# Designing a minibinder against a Trebonia methyltransferase

The target is a SAM-dependent methyltransferase from Trebonia.

Target sequence: MAHDGGHWVKPGLIDITVPNAARASDFLHGGQDHFAADRKAAAALIESAPSVAAFPASARAFRCRVVRYLAADAGIRQFLDVGDGLVPPGNTHEVAQAADPTCRIVYVESDPMVFAHANATLTSAPGGMVSCVDGDIADVDGIVSGAGLSGVGRSGASAFASDVPRPGDGAILDVGQPVAVLLLSTLSHVPSAADAANLVTALMNALLSGSYLAIYHLASDLDPSLVAAIEQWNAAATMPIVLRSSAEIAALVTGLDLVPPGLVPVNDWRPDSSDPPAAAQVPIHGLVARKP

Starting binder: MKKEIKKLSEEDLKELKEILEKYKEEGIVSDEDYKKILEIAERGGFYDSTNPKLAIYKLLKYTGENGDIEAINLLFNLFLK

Predicted starting complex, target first:
């Protein structure tokens, strides 16, 4: 026998029969990376909480305004976009590199389908860099190390990419320069407030003064129908979604300086006349904060 | 006129599954078999560029829509290589 029985990837890395938050979110955003179970779960969310239909446009608009501010006004050239599979990759680097093509962006994705699609489609402006690495939001040390922010060279280990050619040292962020960390819906998958606060603290402690944090978070205090819909989602899904009030979100970023207007609903954070018209209020809070 | 329908013929689907079974047993895909996978993707309307990884990804999605969990995971592993 030429093979020792270890020559193929274990079945079940991608399970299309169970609704997945990343794939359901991709469906809501009009993407292509979902299956029937995900679509059914997403449709049930919209039926229970109609405001969910407006989430993709509002979330995308907030992301674009925030990244534009960070790249064009705050002078940030490095971005760590930590996805939990709910927001498709691609907008951060496009907006950042439109402001300055030398911007470097690392996307962190935990869902293998989102990761695969990102690796097949993401491209960088000349002189810049775009990389997508796999990562678990619960493993902050792994994210920091994998992005090059621990001061130790990237190990190259990836749960999804055993033999895929990797970008050289240029795919890693430089800990010696400010970084903007984006946690856009990411903390909605961290149910413990203590764990969420510790995660934010650990990420920001790895960064220089003058680095930034951007958050948007599903709200517990803006739309009661969302609360009911998420309870239904959580009964069927493998990863719970937690909703937080404005006060609970503010508690997660204690010690950081909020960029005006501070913690507000996403459609109220520095709105731009070029944004799509808001069809309805969305129950999502957003903020941008600076590490003093 | 109807839009192009992205679908594999029965013969192409059979050939794809034979290549994937060989990959499962041997742990590698030959250059010849890799080219056959890309040709299958092209015939099915999934490959419209010089981006082979995107073609593999689209085949992965197609097999997943058909409920073939083993094929989706074999194609995912091939995509990573």
């Amino acid at each position: 026998m030429a093979h020792d029985g270890g020559h193929w990837v274990k079945p079940g890395l991608i399970d299309i029969t169970v609704p997945n938050a990343a794939r359901a979110s991709d469906f809501l955003h009009g993407g292509q990376d979902h299956f029937a179970a995900d679509r059914k779960a997403a449709a049930a969310l919209i039926e229970s909480a109609p405001s969910v239909a407006a989430f993709p446009a509002s979330a995308r608009a907030f992301r674009c305004r925030v990244v534009r501010y960070l790249a064009a006004d705050a002078g940030i050239r490095q971005f760590l976009d930590v996805g939990d599979g709910l927001v498709p990759p691609g907008n951060t680097h496009e907006v950042a590199q439109a402001a300055d093509p030398t911007c470097r962006i690392v996307y962190v994705e935990s869902d293998p389908m989102v990761f695969a699609h990102a690796n097949a489609t993401l491209t960088s402006a000349p002189g810049g860099m775009v990389s997508c690495v796999d990562g678990d939001i619960a493993d902050v040390d792994g994210i920091v190390s994998g992005a090059g922010l621990s001061g130790v060279g990237r190990s190259g280990a990836s749960a999804f990419a055993s033999d895929v050619p990797r970008p050289g040292d240029g795919a890693i962020l430089d800990v010696g320069q400010p970084v903007a960390v984006l946690l856009l819906s990411t903390l909605s998958h961290v149910p413990s407030a203590a764990d969420a606060a510790n995660l934010v603290t650990a990420l920001m402690n790895a960064l220089l003064s003058g680095s930034y944090l951007a958050i948007y978070h599903l709200a517990s205090d803006l739309d009661p129908s969302l609360v009911a819909a998420i309870e239904q989602w959580n009964a069927a899904a493998t990863m719970p979604i937690v909703l937080r009030s404005s006060a609970e979100i503010a508690a997660l970023v204690t010690g950081l300086d909020l960029v005006p207007p501070g913690l507000v609903p996403v459609n109220d954070w520095r709105p731009d006349s070029s944004d799509p018209p808001a069809a309805a209020q969305v129950p999502i809070h957003g903020l941008v904060a600076r590490k003093p | 006129m109807k839009k192009e329908i992205k679908k594999l013929s029965e013969e192409d689907l059979k050939e794809l599954k034979e290549i994937l079974e060989k990959y499962k047993e041997e742990g590698i895909v030959s250059d010849e078999d890799y080219k056959k996978i890309l040709e299958i993707a092209e015939r099915g309307g999934f490959y419209d560029s010089t981006n082979p990884k995107l073609a593999i990804y689209k085949l992965l999605k197609y097999t997943g829509e058909n409920g073939d969990i083993e094929a989706i995971n074999l194609l995912f592993n091939l995509f990573l290589k």

All structures and binding outcomes here come from computed models of the complex, not from measurements.

## The binder's loop and outer contacts

What happens with N51→Q and K53→I, when binder N51 hydrogen-bonds to the backbone of target A120 and binder K53 only grazes that alanine?

Predicted affinity decreases, and the starting design remains the baseline. The variant cannot be placed reliably, so its contacts are unknown. Glutamine may be too long for the backbone bond, though either replacement could be responsible.

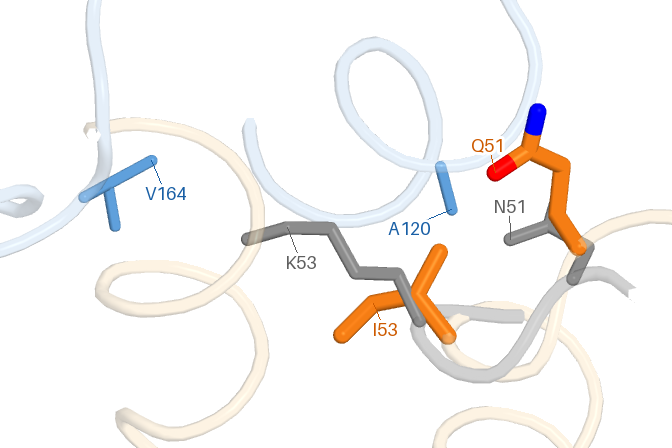
N51→Q and K53→I near target A120 and V164, with old side chains gray, new ones orange and target residues blue. Dashes in these pictures mark polar contacts in a single prediction; the text counts only contacts that most of the models share.

Binder K24 rests against target W8, and the binder's terminal K81 brushes target D163. How do K24→L and K81→I fare?

Computed binding goes down, with no dependable model of the complex. Both replacements trade charge for hydrophobic surface, which may be poorly buried here.

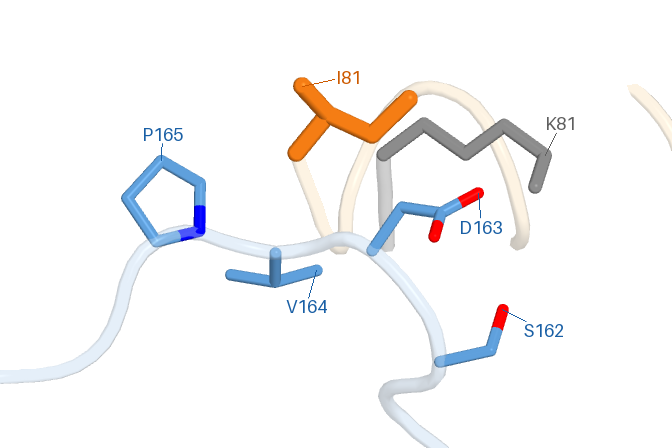
K81→I beside target S162, D163, V164 and P165.

## Helix 4 and the target's N-terminal loop

What about E42→D and I69→Q, where binder E42 has no lasting contact and binder I69 packs against target I16?

Predicted affinity increases, and both replacements enter the baseline. The binder shifts, and its Q69 hydrogen-bonds to the backbone of target I14 and I16. An amide can satisfy a loop's exposed backbone groups, making Q69 the likelier contributor, although the trial does not isolate it.

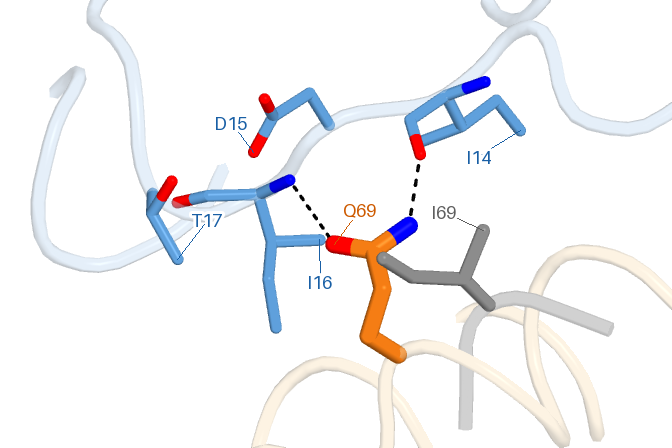
I69→Q alongside target I14, D15, I16 and T17.

Binder Q69 now holds that backbone, while binder E4 and L74 have no regular partners. What follows from E4→S, Q69→E and L74→K?

Computed binding goes down sharply, and no clear binding arrangement emerges. Glutamate lacks glutamine's hydrogen-bond donor, which could break the link to the loop. The new lysine might also disturb the binder's own packing.

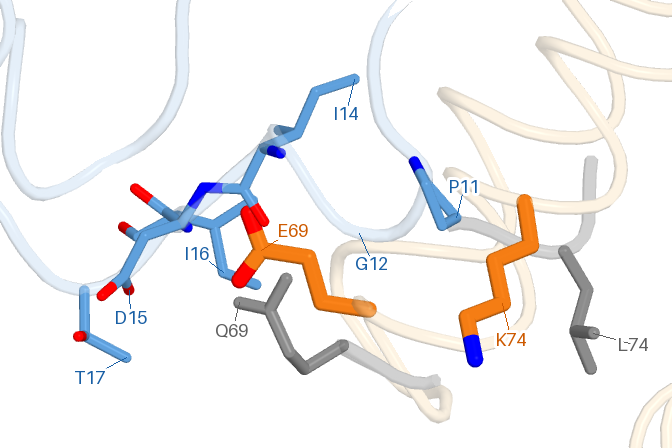
Q69→E and L74→K near target P11, G12, I14 and I16.

How does the binder respond to L60→F, F76→D and N77→H? Its L60 touches target I14, its F76 lies against target L13, I14, P112 and A116, and its N77 meets target W8 and P11.

There is a large decrease in predicted affinity, and the binder's placement becomes uncertain. Putting charged aspartate against a nonpolar patch is a plausible cause, though the other replacements may contribute.

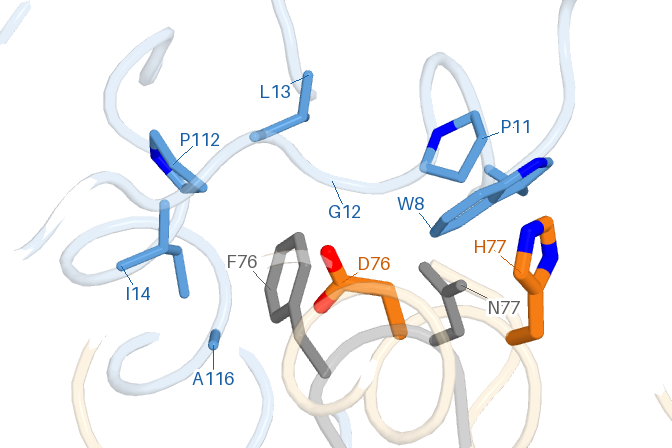
F76→D and N77→H with target W8, P11, L13, I14, P112 and A116.

## Helix 3 and its surroundings

Does Y47→V matter, in a binder loop position with no consistent target contact?

Computed binding stays about the same, so the baseline keeps Y47. Valine does not engage the target either, which probably explains the indifference.

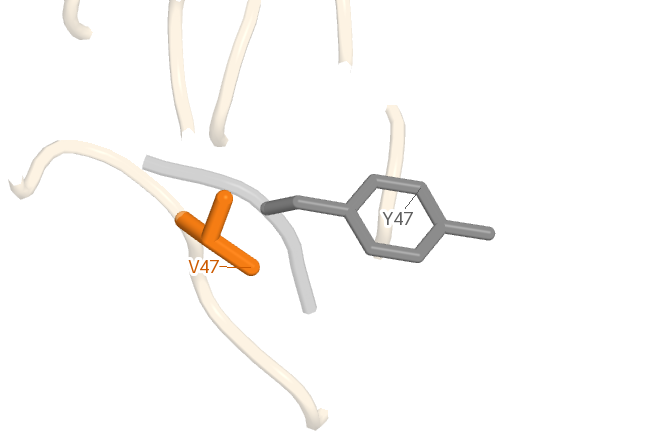
Y47→V, with no target residue close enough to draw.

Binder K61 hydrogen-bonds to the backbone of target Q32 and forms a salt bridge with target D33, while binder N73 bonds to the backbone of target I14. What do K61→R and N73→E do?

Predicted affinity decreases greatly, leaving no trustworthy picture of the contacts. Arginine keeps the charge but is bulkier, and glutamate cannot donate a hydrogen bond as asparagine can. Either might spoil a closely fitted backbone interaction.

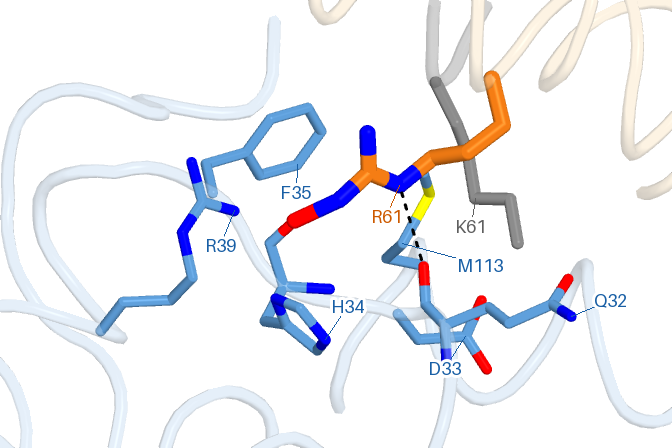
K61→R among target Q32, D33, H34, F35, R39 and M113.

What does L60→M do alone, where the binder's leucine sits against target I14?

Computed binding goes up, and M60 joins the baseline. Methionine still touches target I14. Elsewhere, binder K53 gains packing with target N119 and A120, and binder N73 with target I14, while binder Y57 and F79 lose some. The flexible, unbranched side chain may let its neighbours settle better, but the contacts alone do not explain the gain.

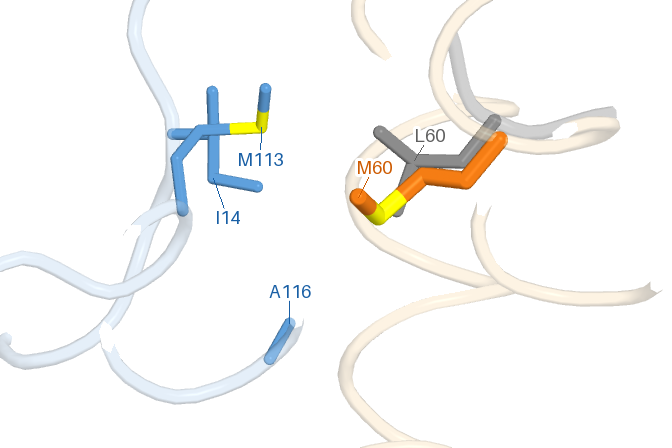
L60→M near target I14, M113 and A116.

## The target helix from P112 to A120

Binder G67 skims target I16, and binder F76 covers target I14, P112 and A116. Binder L80 touches target A116 and bonds through its backbone to target N119. What comes of G67→V, F76→L and L80→G?

Predicted affinity decreases steeply. In the shifted complex, binder L76 reaches only target P112, and binder V67 and G80 make no stable contacts. The smaller side chains at 76 and 80 probably leave nonpolar surface uncovered.

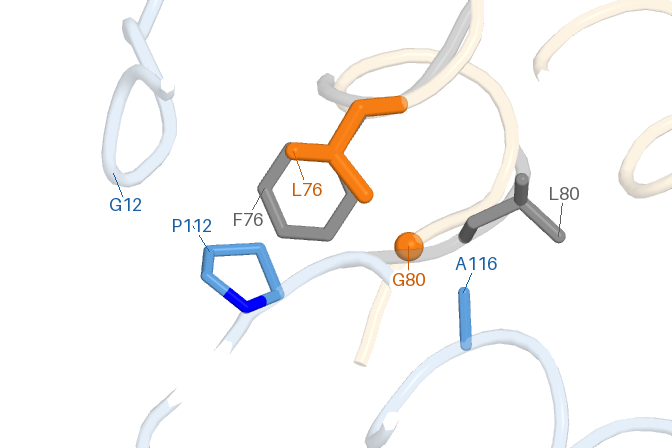
F76→L and L80→G with target G12, P112 and A116.

What if N51→I is the only replacement, at the binder residue bonded to the backbone of target A120?

Computed binding goes down a long way, and the binder finds no convincing position. Isoleucine's side chain cannot hydrogen-bond. Together with the earlier glutamine trial, this suggests that both asparagine's polarity and its short reach suit the site.

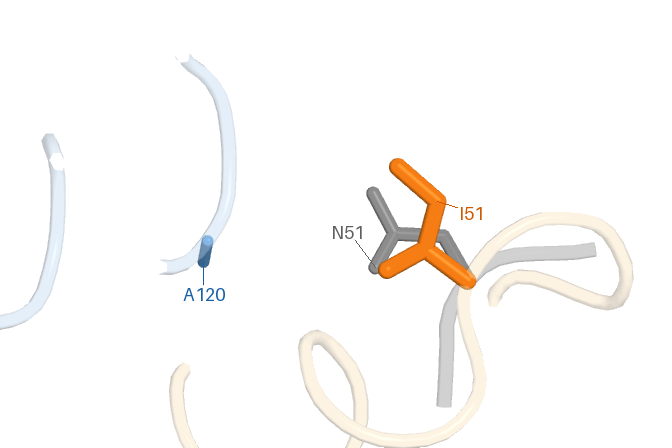
N51→I next to target A120.

How do Y57→L and F76→I turn out? Binder Y57 hydrogen-bonds to target D33 and packs against it and target A116 and H117, while binder F76 contacts target I14, P112 and A116.

The result is a decrease in predicted affinity. Binder L57 keeps target A116 and H117 but loses D33, and binder I76 retains only target P112. Binder F79 and L80 gain packing, apparently too little to make up for the missing hydroxyl and aromatic rings.

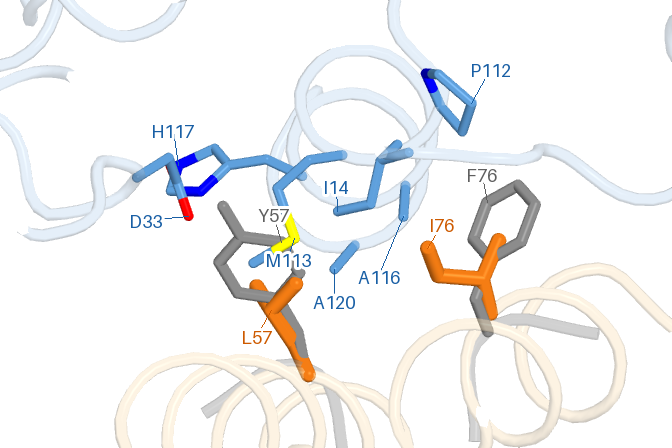
Y57→L and F76→I with target I14, D33, P112, A116 and H117.

Binder M60 leans on target I14, binder F76 occupies its nonpolar patch, and binder K81 just reaches target F115 and N119. Where do M60→N, F76→V and K81→F lead?

Computed binding goes down markedly, and the modelled complex is too uncertain to read. Polar asparagine and small valine would both offer less hydrophobic contact, although no single replacement can be blamed.

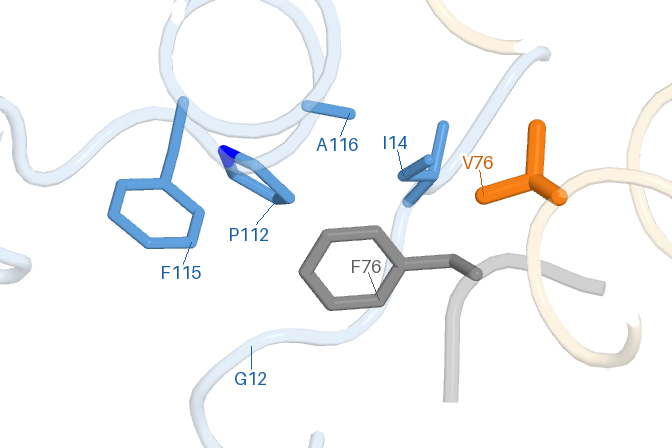
F76→V facing target G12, I14, P112, F115 and A116.

## Helices 3 and 4 across the target's loops

What is the effect of K6→L and E65→Q, given that binder K6 has no persistent contact and binder E65 forms a salt bridge with target R39?

Predicted affinity increases, and both replacements are carried forward. Binder Q65 gives up the salt bridge and rests on target F35. As the binder moves, its Y57, Q69 and F79 gain packing with target M113, I16 and A116, respectively. That packing may outweigh the lost charge pair, though a role for binder L6 cannot be excluded.

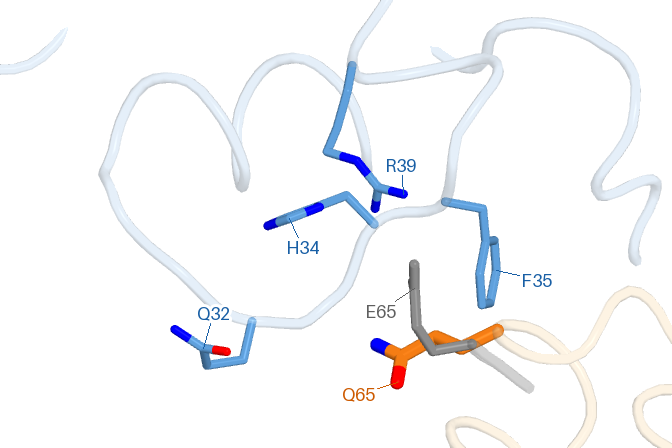
E65→Q near target Q32, H34, F35 and R39.

And E26→L with F76→I, where binder E26 has no regular partner and binder F76 still meets target I14, P112 and A116?

Computed binding goes down substantially. Binder I76 touches target G12, I14 and P112, but the complex rearranges and binder F79 loses target A116, N119 and A120. The ring at 76 may help position the binder's helix so that its neighbours can pack too.

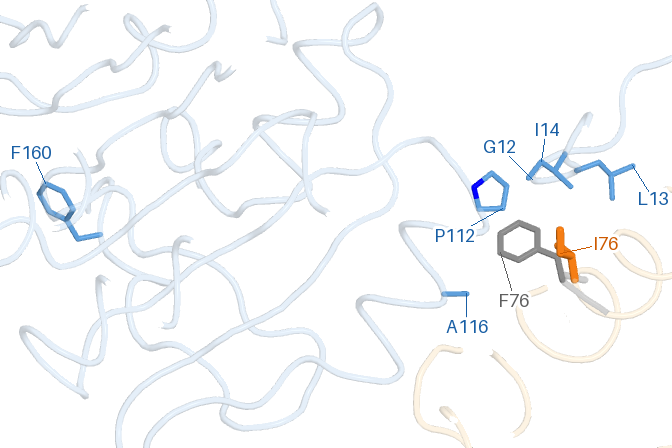
F76→I among target G12, L13, I14, P112, A116 and F160.

Binder Q65 touches target F35, binder I72 contacts target I14, I16 and F35, and binder N77 lies against target W8. What happens with Q65→E, I72→L and N77→E?

Predicted affinity increases, making this variant the baseline. Binder E65 restores the salt bridge to target R39 while keeping F35. Binder L72 holds target I14 and F35, and binder E77 has no lasting contact. The binder shifts, its K53 and K61 gaining hydrogen bonds to target N119 and the Q32 backbone, respectively. Its K61 loses the salt bridge to target D33, and its Q69 the bond to target I14. Combining charge pairing with packing at 65 may help, but the replacements are not tested separately.

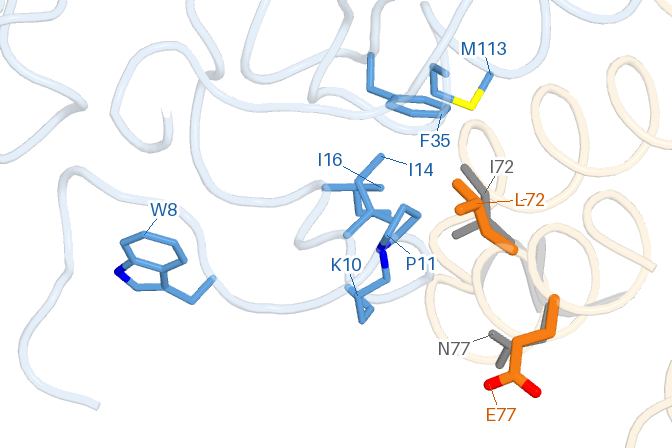
I72→L and N77→E with target W8, P11, I14, I16 and F35.

## The whole interface

This baseline is the best design overall, with a confidently modelled interface and far higher predicted affinity than the start. It carries K6→L, E42→D, L60→M, I69→Q, I72→L and N77→E.

Final binder: MKKEILKLSEEDLKELKEILEKYKEEGIVSDEDYKKILEIADRGGFYDSTNPKLAIYKLMKYTGENGDQEALNLLFELFLK

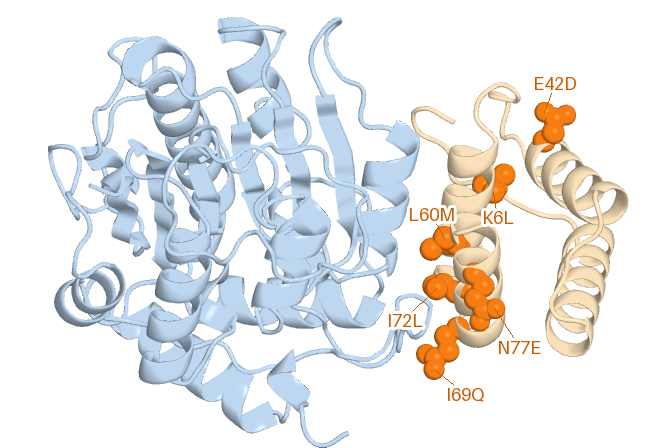
The final complex, with the target pale blue, the binder pale orange and side chains that differ from the start as orange spheres.

What does this target want from a binder?

The predictions favor hydrophobic packing supported by well-placed hydrogen bonds. Binder positions 76 and 79 present phenylalanines to the target helix spanning P112 to A120. Flexible methionine suits binder position 60, beside target M113 and A116, and an aliphatic side chain at 72 covers target I14 and F35.

Around this packing, the favored designs use amides at binder positions 51, 69 and 73 to bond to the backbone of target A120, I16 and I14, respectively. Binder Y57 bonds to target D33, and binder K61 to the backbone of target Q32 and H34. Binder position 65 accepts glutamine or glutamate against target F35, with glutamate also pairing with target R39.

The predictions argue against replacing binder N51 with a hydrophobic residue. They also disfavor every variant that removes the ring at binder position 76 or puts an acid at 69 or 73, although those replacements always come with others.